The target was the bacterial ribosome assembly RNA-binding protein YhbY.

Target sequence (residues cited without a prefix): MRLTGKQLRHLRALGHHLDPVVQLGKHGITDAVVAATNEAITVHELVKVKRSADCPTSKQDMAAELARALDAEVVQILGHTALLYRRHPDKPVIELPR

Starting antibody Fv (heavy chain H: and light chain L:, each numbered sequentially): VH: EVQLVESGGGLVQPKGSLKLSCAASGFDFGFLSMNWVRQAPGKGLEWVARIQSESNSYVTYYADSVKDRFTISRDDSQSMLYLQMNNLKTEDTAMYYCVRSVRLYWGQGTSVTVSS VL: DIQMTQSPASLSASVGETVTITCRASGNLYNRLAWFQQKQGKSPQLLVYNAYRLADGVPSRFSGSGSGTQYSLKINSLQPEDFGSYYCQHKGIKQLTFGGGTKLEIK

Here is the predicted structure of the unmutated complex.
Amino acid sequence: MRLTGKQLRHLRALGHHLDPVVQLGKHGITDAVVAATNEAITVHELVKVKRSADCPTSKQDMAAELARALDAEVVQILGHTALLYRRHPDKPVIELPR
Amino acid sequence: EVQLVESGGGLVQPKGSLKLSCAASGFDFGFLSMNWVRQAPGKGLEWVARIQSESNSYVTYYADSVKDRFTISRDDSQSMLYLQMNNLKTEDTAMYYCVRSVRLYWGQGTSVTVSS
Amino acid sequence: DIQMTQSPASLSASVGETVTITCRASGNLYNRLAWFQQKQGKSPQLLVYNAYRLADGVPSRFSGSGSGTQYSLKINSLQPEDFGSYYCQHKGIKQLTFGGGTKLEIK
Repeated sequence: MRLTGKQLRHLRALGHHLDPVVQLGKHGITDAVVAATNEAITVHELVKVKRSADCPTSKQDMAAELARALDAEVVQILGHTALLYRRHPDKPVIELPR
Repeated sequence: EVQLVESGGGLVQPKGSLKLSCAASGFDFGFLSMNWVRQAPGKGLEWVARIQSESNSYVTYYADSVKDRFTISRDDSQSMLYLQMNNLKTEDTAMYYCVRSVRLYWGQGTSVTVSS
Repeated sequence: DIQMTQSPASLSASVGETVTITCRASGNLYNRLAWFQQKQGKSPQLLVYNAYRLADGVPSRFSGSGSGTQYSLKINSLQPEDFGSYYCQHKGIKQLTFGGGTKLEIK
């Protein structure tokens, strides 16, 4: 099951002005990064992450690996940032369009 | 209301096979990774297998104790999770639970007994 | 792979007492730890997630604490309905890992 194009555009609009909750550096995806991102996405459902120039993992692979670790969806990859979304399965905070 | 309802358990002889099912309702099943967790009689909880959502490419993981004998799968159109268990051993005797990864919701369980 | 050791394995206490159950991990969990209660013949129910957050509907006499490699579940003013088994659980990238459990018996 996938987010629709309309739902993705909605999430991208919401995420445009978000500040990154974590930055991935030369060590890439670590347990600390996963845990920090998990803390934020549990509360907010939509979070932005940023990779630095010395991050060894490509931005696509970084976003995919982090999404798998968090049971999240990749909404957008833009420059050195990615938007990740994890809908609360029972009490969602963000209303998604049909 | 969230529901996870397991079925397909029963009595089976060693080296036999069973397929467990879990019917999910009350949430968007296809967006979430799902697990099987088991509990032998009088023992603790043991994770068995996990399957990721479609957006995470349906990647699967297995405990070493069941690897190459058990296959986890899902049918998102029917909101079903499955566990195909082959070459069963007496140590596979347990209550098997369907478990949602996010907000860790547990089903009621289905009992599997592997005995001569 | 993270290994978790839960202590004690069993515990007896009287109604009204305060008890503490401990979970020790082989590596830093960064608070990605949950506590479950399992009553006899029932499936586990979530008590605490992210080490310290109470699940909906859980009485405030339950609390989670800890960081790094050591975490605790505290039950203040123990009630008869608190009898059962308790498990800590960590969600790794691949798998779920459980502590060995603590059986809580009411004297």

All structures and binding effects described here were computed rather than measured.

## Step 1

Together, H:p.Ser33Asn and L:p.Arg53Lys were expected to reduce affinity greatly, and the starting Fv remained the working design. H:Ser33 in CDR-H1 had hydrogen-bonded to Asp71, while L:Arg53 in CDR-L2 had formed a salt bridge with Glu39. The variant could not be placed reliably on the target, and neither mutation could be blamed individually.

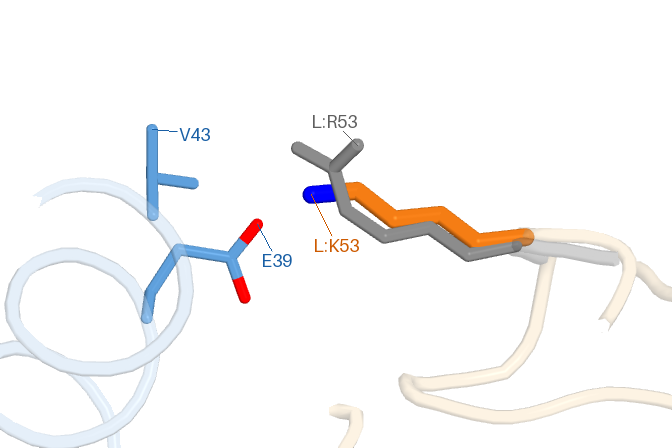
L:p.Arg53Lys is overlaid on the earlier pose, with the old side chain gray, the new one orange, and target residues Glu39 and Val43 blue. These views use one predicted model apiece and draw its polar contacts as dashes; some don't hold up in repeat predictions, and the text doesn't count them.

## Step 2

With L:p.Arg32Thr, predicted affinity rose, and the mutation was kept. The CDR-L1 arginine had rested against the helical residues Ala35 and Asn38, whereas threonine retained only the Ala35 contact. A compact, neutral side chain may have been easier to bury beside alanine than a long, charged one.

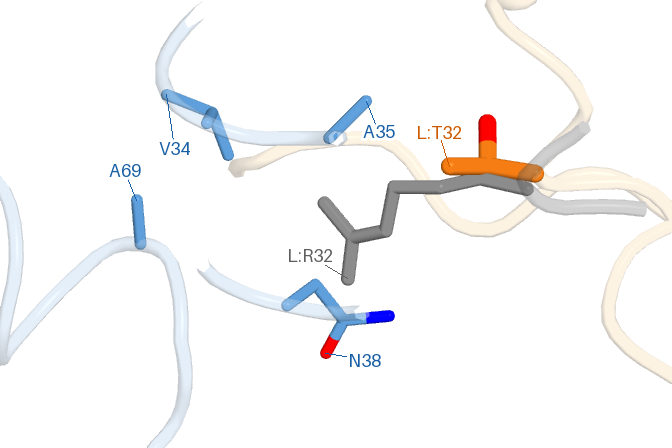
L:p.Arg32Thr is shown with target residues Val34, Ala35, Asn38 and Ala69.

## Step 3

L:p.Asn50His left predicted affinity essentially unchanged and was not adopted. In CDR-L2, asparagine had only grazed Asn38 and Glu39. Histidine lay against Glu39 and hydrogen-bonded to it, but this closer contact brought no evident benefit.

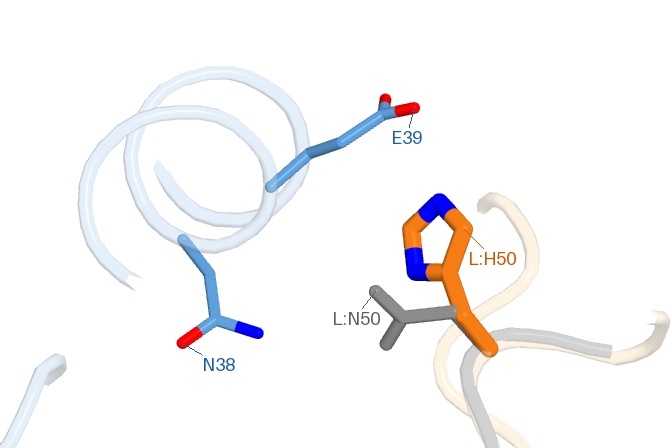
L:p.Asn50His is shown beside target residues Asn38 and Glu39.

## Step 4

H:p.Gln52Phe was expected to enhance affinity and entered the working design. This CDR-H2 position lost its hydrogen bond to the Arg68 backbone but still packed against that residue. Elsewhere, H:Val59 met Arg68 and the H:Ser33 backbone bonded to Asp71, while L:Lys91 lost its salt bridge with Asp71. An aromatic ring offers arginine a broad packing surface, which plausibly helped offset the lost polar contacts.

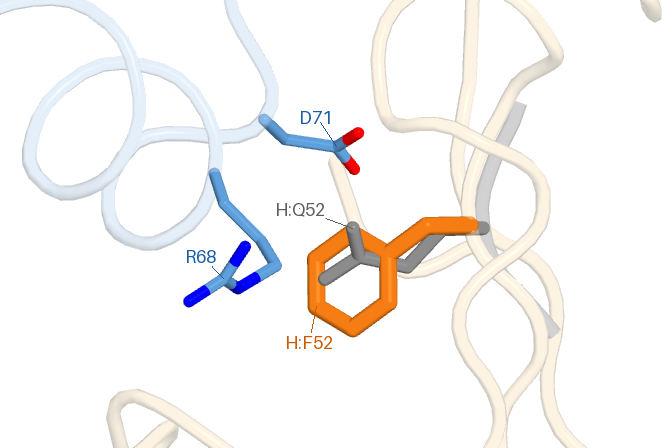
H:p.Gln52Phe is shown with target residues Arg68 and Asp71.

## Step 5

After H:p.Arg103Tyr, predicted affinity rose, and the mutation was carried forward. Tyrosine preserved this CDR-H3 position's contacts with His88 and Pro89 and also reached Thr42. Its neutral ring may have fitted well between the target's loop and the neighbouring helix.

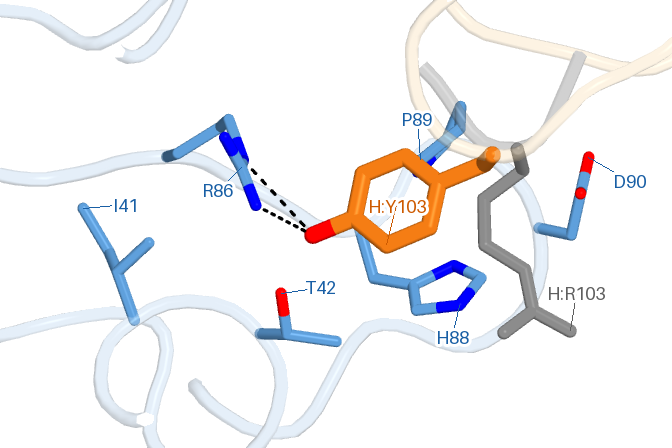
H:p.Arg103Tyr is shown among target residues including Thr42, Arg86, His88 and Pro89.

## Step 6

With H:p.Phe52Gly, predicted affinity fell, so phenylalanine stayed. Glycine made no lasting contact with the target, and the hydrogen bonds from the H:Ser33 backbone to Asp71 and from H:Asn56 to the Ala72 backbone disappeared. L:Lys91 gained bonds to Asp71 and the Ala69 backbone, but these did not compensate. The ring probably both covered Arg68 and helped position its neighbours.

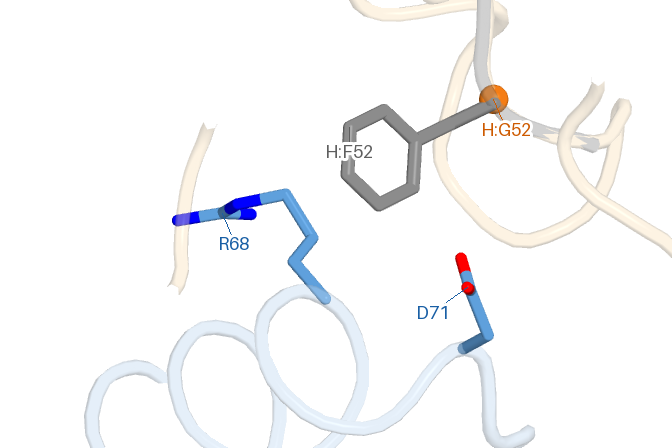
H:p.Phe52Gly is shown beside target residues Arg68 and Asp71.

## Step 7

The pair H:p.Ser101Gly and L:p.Asn50His was expected to enhance affinity, and both mutations were retained. Neither original residue had consistently engaged the target in the working design. H:Gly101 now brushed Asp71, and L:His50 rested against Glu39. Histidine alone had been neutral in step 3, so glycine may have helped by relaxing CDR-H3, although the background had since changed.

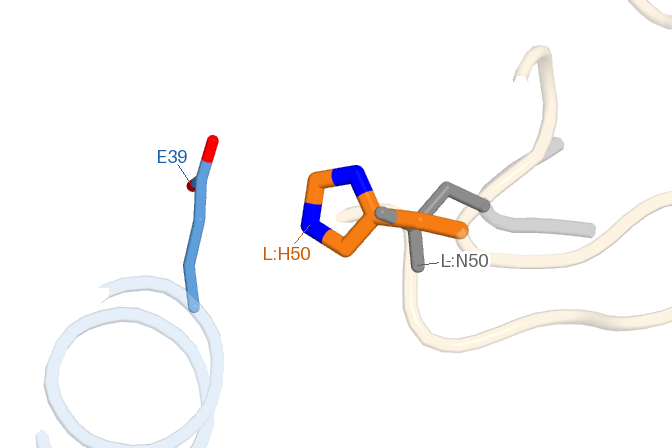
L:p.Asn50His is shown with target residue Glu39.

## Step 8

H:p.Ser57Asn made little difference to predicted affinity and was set aside. Neither residue at this CDR-H2 position held a contact with the target, which probably explained the tolerance. Elsewhere, L:His50 gained a hydrogen bond to Asn38, and H:Ser55 lost its packing against Glu73.

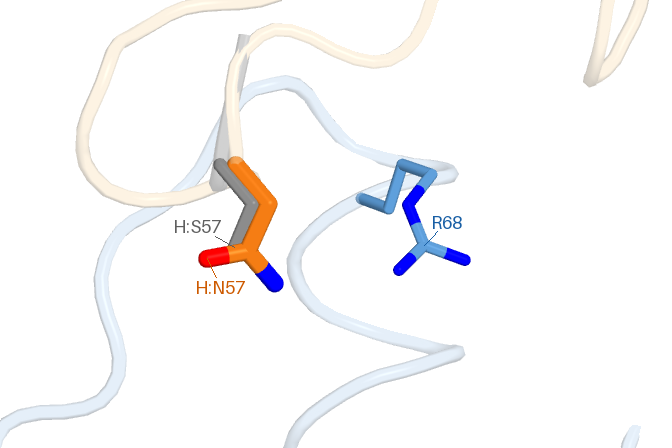
H:p.Ser57Asn is shown with target residue Arg68.

## Step 9

Predicted affinity fell sharply with H:p.Asn56Glu, which was discarded. The CDR-H2 asparagine had lain against Arg68 and hydrogen-bonded to the Ala72 backbone. No dependable binding mode emerged for the variant. Glutamate is longer, negatively charged and lacks asparagine's side-chain hydrogen-bond donor, any of which could have spoiled this close fit.

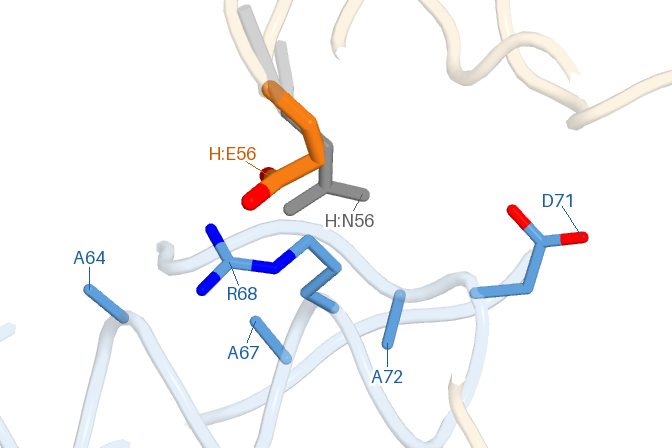
H:p.Asn56Glu is overlaid on the earlier pose near target residues including Arg68, Asp71 and Ala72.

## Step 10

With H:p.Leu32Tyr, predicted affinity held roughly steady, and leucine remained in CDR-H1. Tyrosine kept the Pro89 contact and added a hydrogen bond to the Arg87 backbone. L:Tyr52 bonded to Glu39 and L:Lys91 paired with Asp71, but H:Asp28 lost its salt bridge with Arg87 and H:Tyr103 its hydrogen bond to Arg86. Gains and losses apparently cancelled.

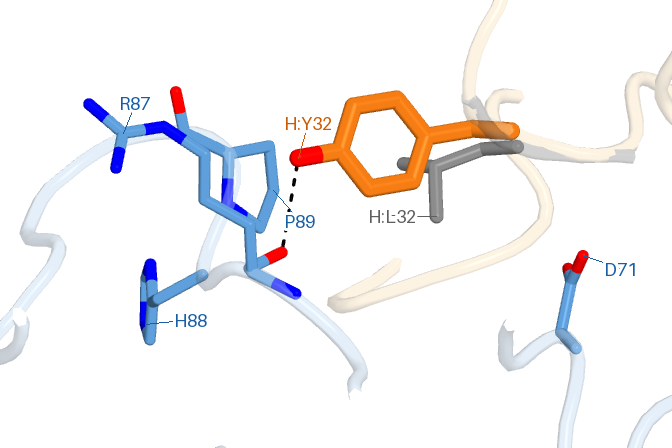
H:p.Leu32Tyr is shown with target residues Asp71, Arg87, His88 and Pro89.

## Step 11

H:p.Ser33Pro was expected to reduce affinity severely and was rejected. Serine had hydrogen-bonded to Asp71 through both backbone and side chain. Proline, with neither an amide hydrogen nor a hydroxyl, merely pressed against it, and losing these donors was the likely cause. The H:Tyr103 bond to Arg86 also vanished, and new bonds from L:Lys91 to Asp71 and L:His50 to Asn38 offered no rescue.

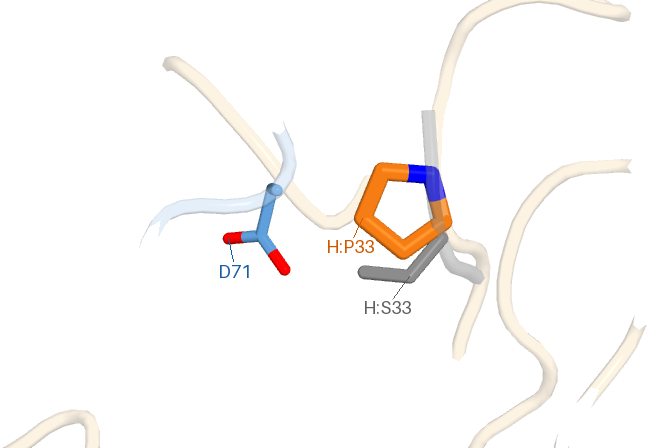
H:p.Ser33Pro is shown beside target residue Asp71.

## Step 12

The reversions H:p.Tyr103Arg and L:p.His50Asn left predicted affinity about level and were not adopted. Arginine gave up tyrosine's contacts with Arg86 but stayed against His88 and Pro89 and hydrogen-bonded to His88. Asparagine left Glu39 and only skimmed Asn38 and Thr42. Meanwhile, H:Val102 replaced H:Phe27 against Pro89, and L:Lys91 paired with Asp71. With H:Gly101 present, the tyrosine and histidine thus seemed dispensable as a pair, consistent with a role for glycine in step 7.

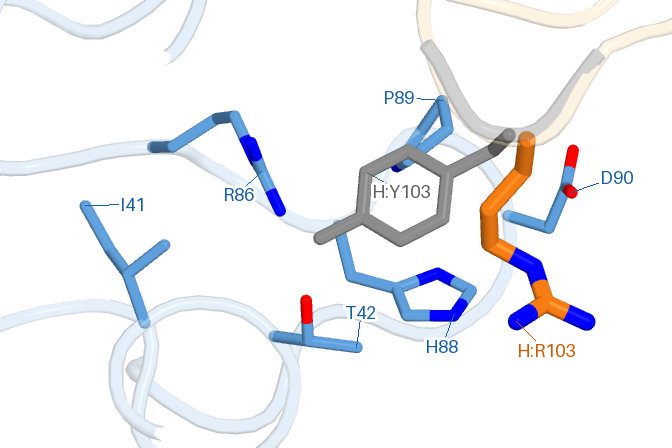
H:p.Tyr103Arg is shown among target residues including Arg86, His88 and Pro89.

## Step 13

When H:p.Phe31Trp was combined with H:p.Arg100Tyr, predicted affinity fell, and neither was kept. In CDR-H1, tryptophan retained Arg2, Leu3 and Glu73 but exchanged Met1 for Tyr85 and Arg87. In CDR-H3, tyrosine lost arginine's salt bridge with Asp90 and its packing against Pro89. H:Phe27 and H:Leu32 also left Pro89, the latter shifting to Asp71 and Arg86. H:Asp28 lost Arg87, while H:Ser55 bonded to Glu73. A looser hold on the Arg87–Asp90 loop was a plausible cause, but the two mutations were not tested separately.

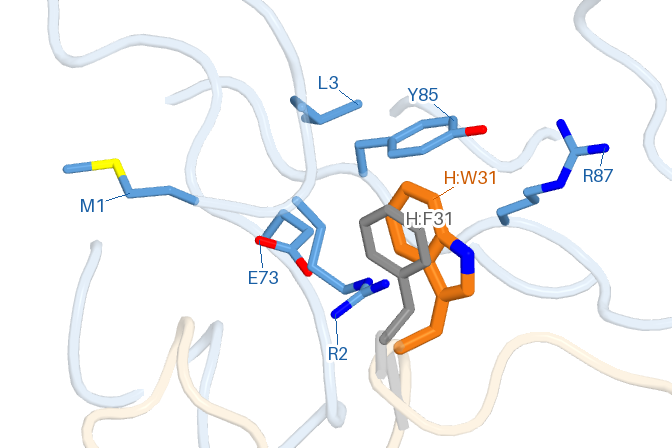
H:p.Phe31Trp is shown with target residues Met1, Arg2, Leu3, Glu73, Tyr85 and Arg87.

## Step 14

H:p.Ser33Ile with H:p.Asn56Asp was expected to reduce affinity greatly, so the working design stood. The original residues had hydrogen-bonded to Asp71 and the Ala72 backbone, respectively, and the variant yielded no trustworthy complex. Isoleucine removed a hydroxyl and aspartate brought negative charge near Asp71, so either could have been responsible.

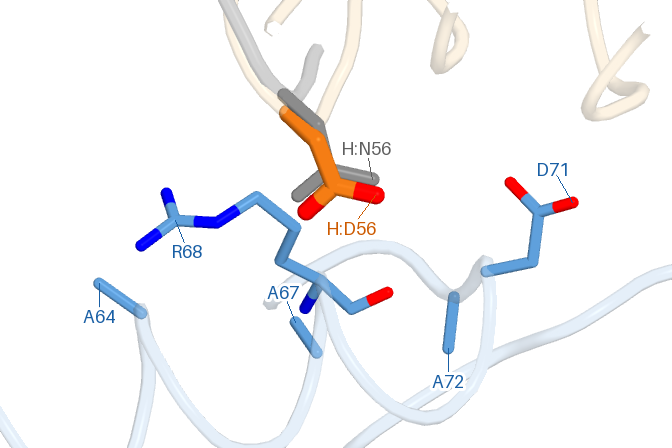
H:p.Asn56Asp is overlaid on the earlier pose near target residues including Arg68, Asp71 and Ala72.

## Step 15

L:p.Tyr52Lys had no appreciable effect on predicted affinity and was not retained. This CDR-L2 tyrosine had no persistent target contact in the working design, and lysine found none either, despite a charge complementary to Glu39. L:His50 gained a hydrogen bond to Asn38 without evident benefit.

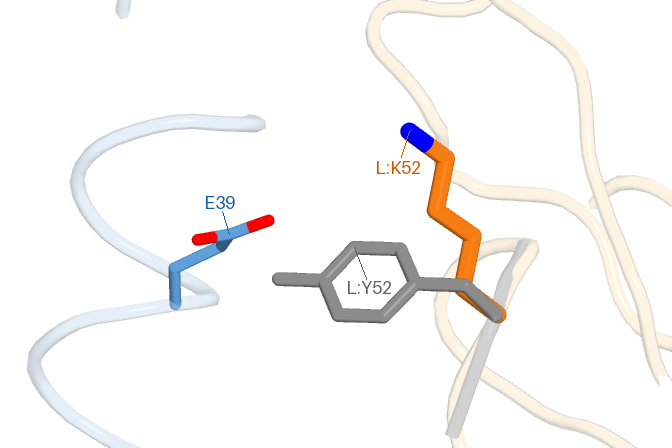
L:p.Tyr52Lys is shown with target residue Glu39.

## Step 16

With L:p.Tyr30Leu and L:p.Ile93Asp, predicted affinity fell steeply, and both were dropped. In CDR-L1, leucine kept tyrosine's contacts with Asp31 and Ala32 but missed Ala35. In CDR-L3, isoleucine's packing against Ala69 gave way to glancing contacts with Arg68 and Ala69. H:Val59 also left Arg68, while L:His50 bonded to Asn38. These alanine-rich helices probably favoured broad, uncharged cover, though each mutation's share remained unresolved.

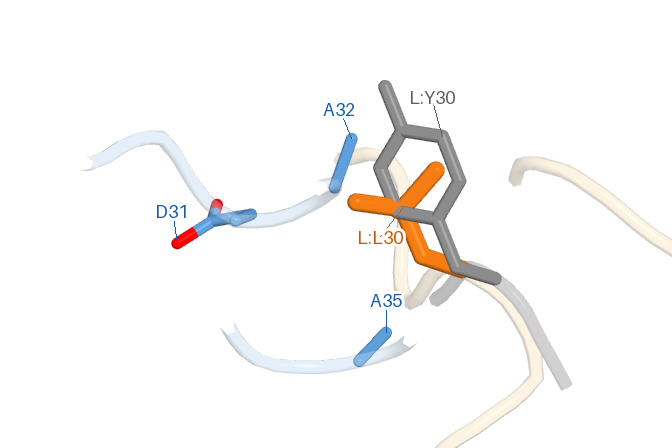
L:p.Tyr30Leu is shown beside target residues Asp31, Ala32 and Ala35.

## Step 17

The combination of H:p.Phe27Asp and H:p.Ser33Tyr was expected to reduce affinity drastically and was not carried forward. H:Phe27 had rested on Pro89, and H:Ser33 had bonded to Asp71. The variant's placement was too uncertain to assign contacts. Charge beside proline, crowding at Asp71, or both may have displaced CDR-H1.

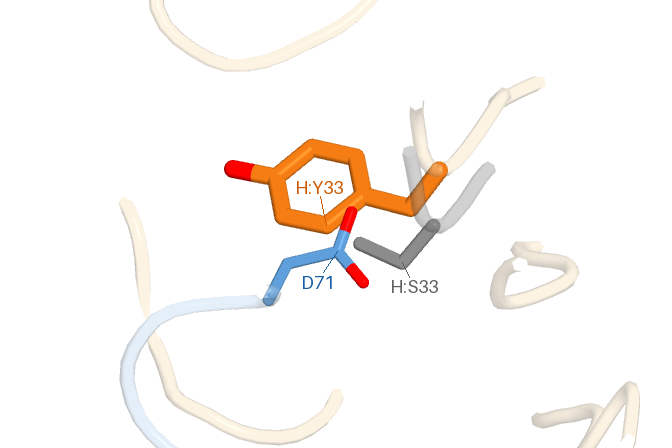
H:p.Ser33Tyr is overlaid on the earlier pose beside target residue Asp71.

## Final design

The best design was the working design from step 7, carrying H:p.Gln52Phe, H:p.Ser101Gly, H:p.Arg103Tyr, L:p.Arg32Thr and L:p.Asn50His. Its predicted affinity was far above that of the starting Fv, and its interface was modelled with confidence.

Final sequence: VH: EVQLVESGGGLVQPKGSLKLSCAASGFDFGFLSMNWVRQAPGKGLEWVARIFSESNSYVTYYADSVKDRFTISRDDSQSMLYLQMNNLKTEDTAMYYCVRGVYLYWGQGTSVTVSS VL: DIQMTQSPASLSASVGETVTITCRASGNLYNTLAWFQQKQGKSPQLLVYHAYRLADGVPSRFSGSGSGTQYSLKINSLQPEDFGSYYCQHKGIKQLTFGGGTKLEIK

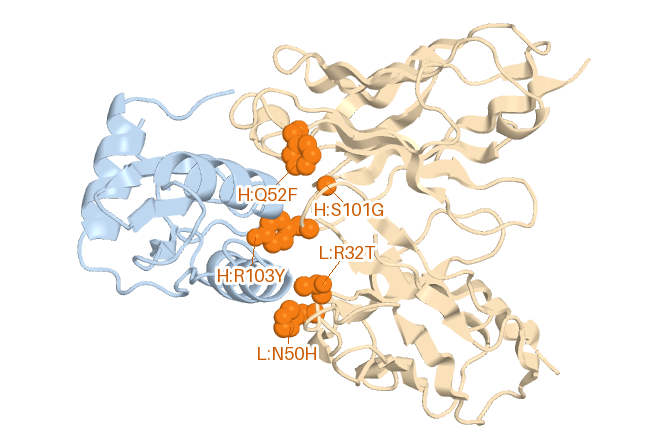
The whole final complex is shown with the target pale blue, the binder pale orange and the side chains that differ from the start as orange spheres.

## What the predictions favoured

The modelled interface centred on Asp71, held by hydrogen bonds from H:Ser33 and a salt bridge from H:Arg50. The predictions favoured a small hydroxyl side chain with a free backbone amide at H:33, a neutral amide at H:56 for the Ala72 backbone, and an aromatic ring at H:52 against Arg68.

Around this centre, they favoured compact, neutral threonine at L:32 against Ala35. Paired mutations gave less direct support for L:Tyr30 and L:Ile93 on the helices, H:Phe31 at the target's N terminus, H:Arg100 opposite Asp90, and flexible H:Gly101. Tyrosine at H:103 suited His88 and Pro89, although arginine also served in a later background.

The predictions argued against proline at H:33, glycine at H:52 and glutamate at H:56. Less directly, they disfavoured larger residues at H:33 and aspartate at H:56, H:27 or L:93. Extra hydrogen bonds at the edge of the interface did not by themselves raise predicted affinity.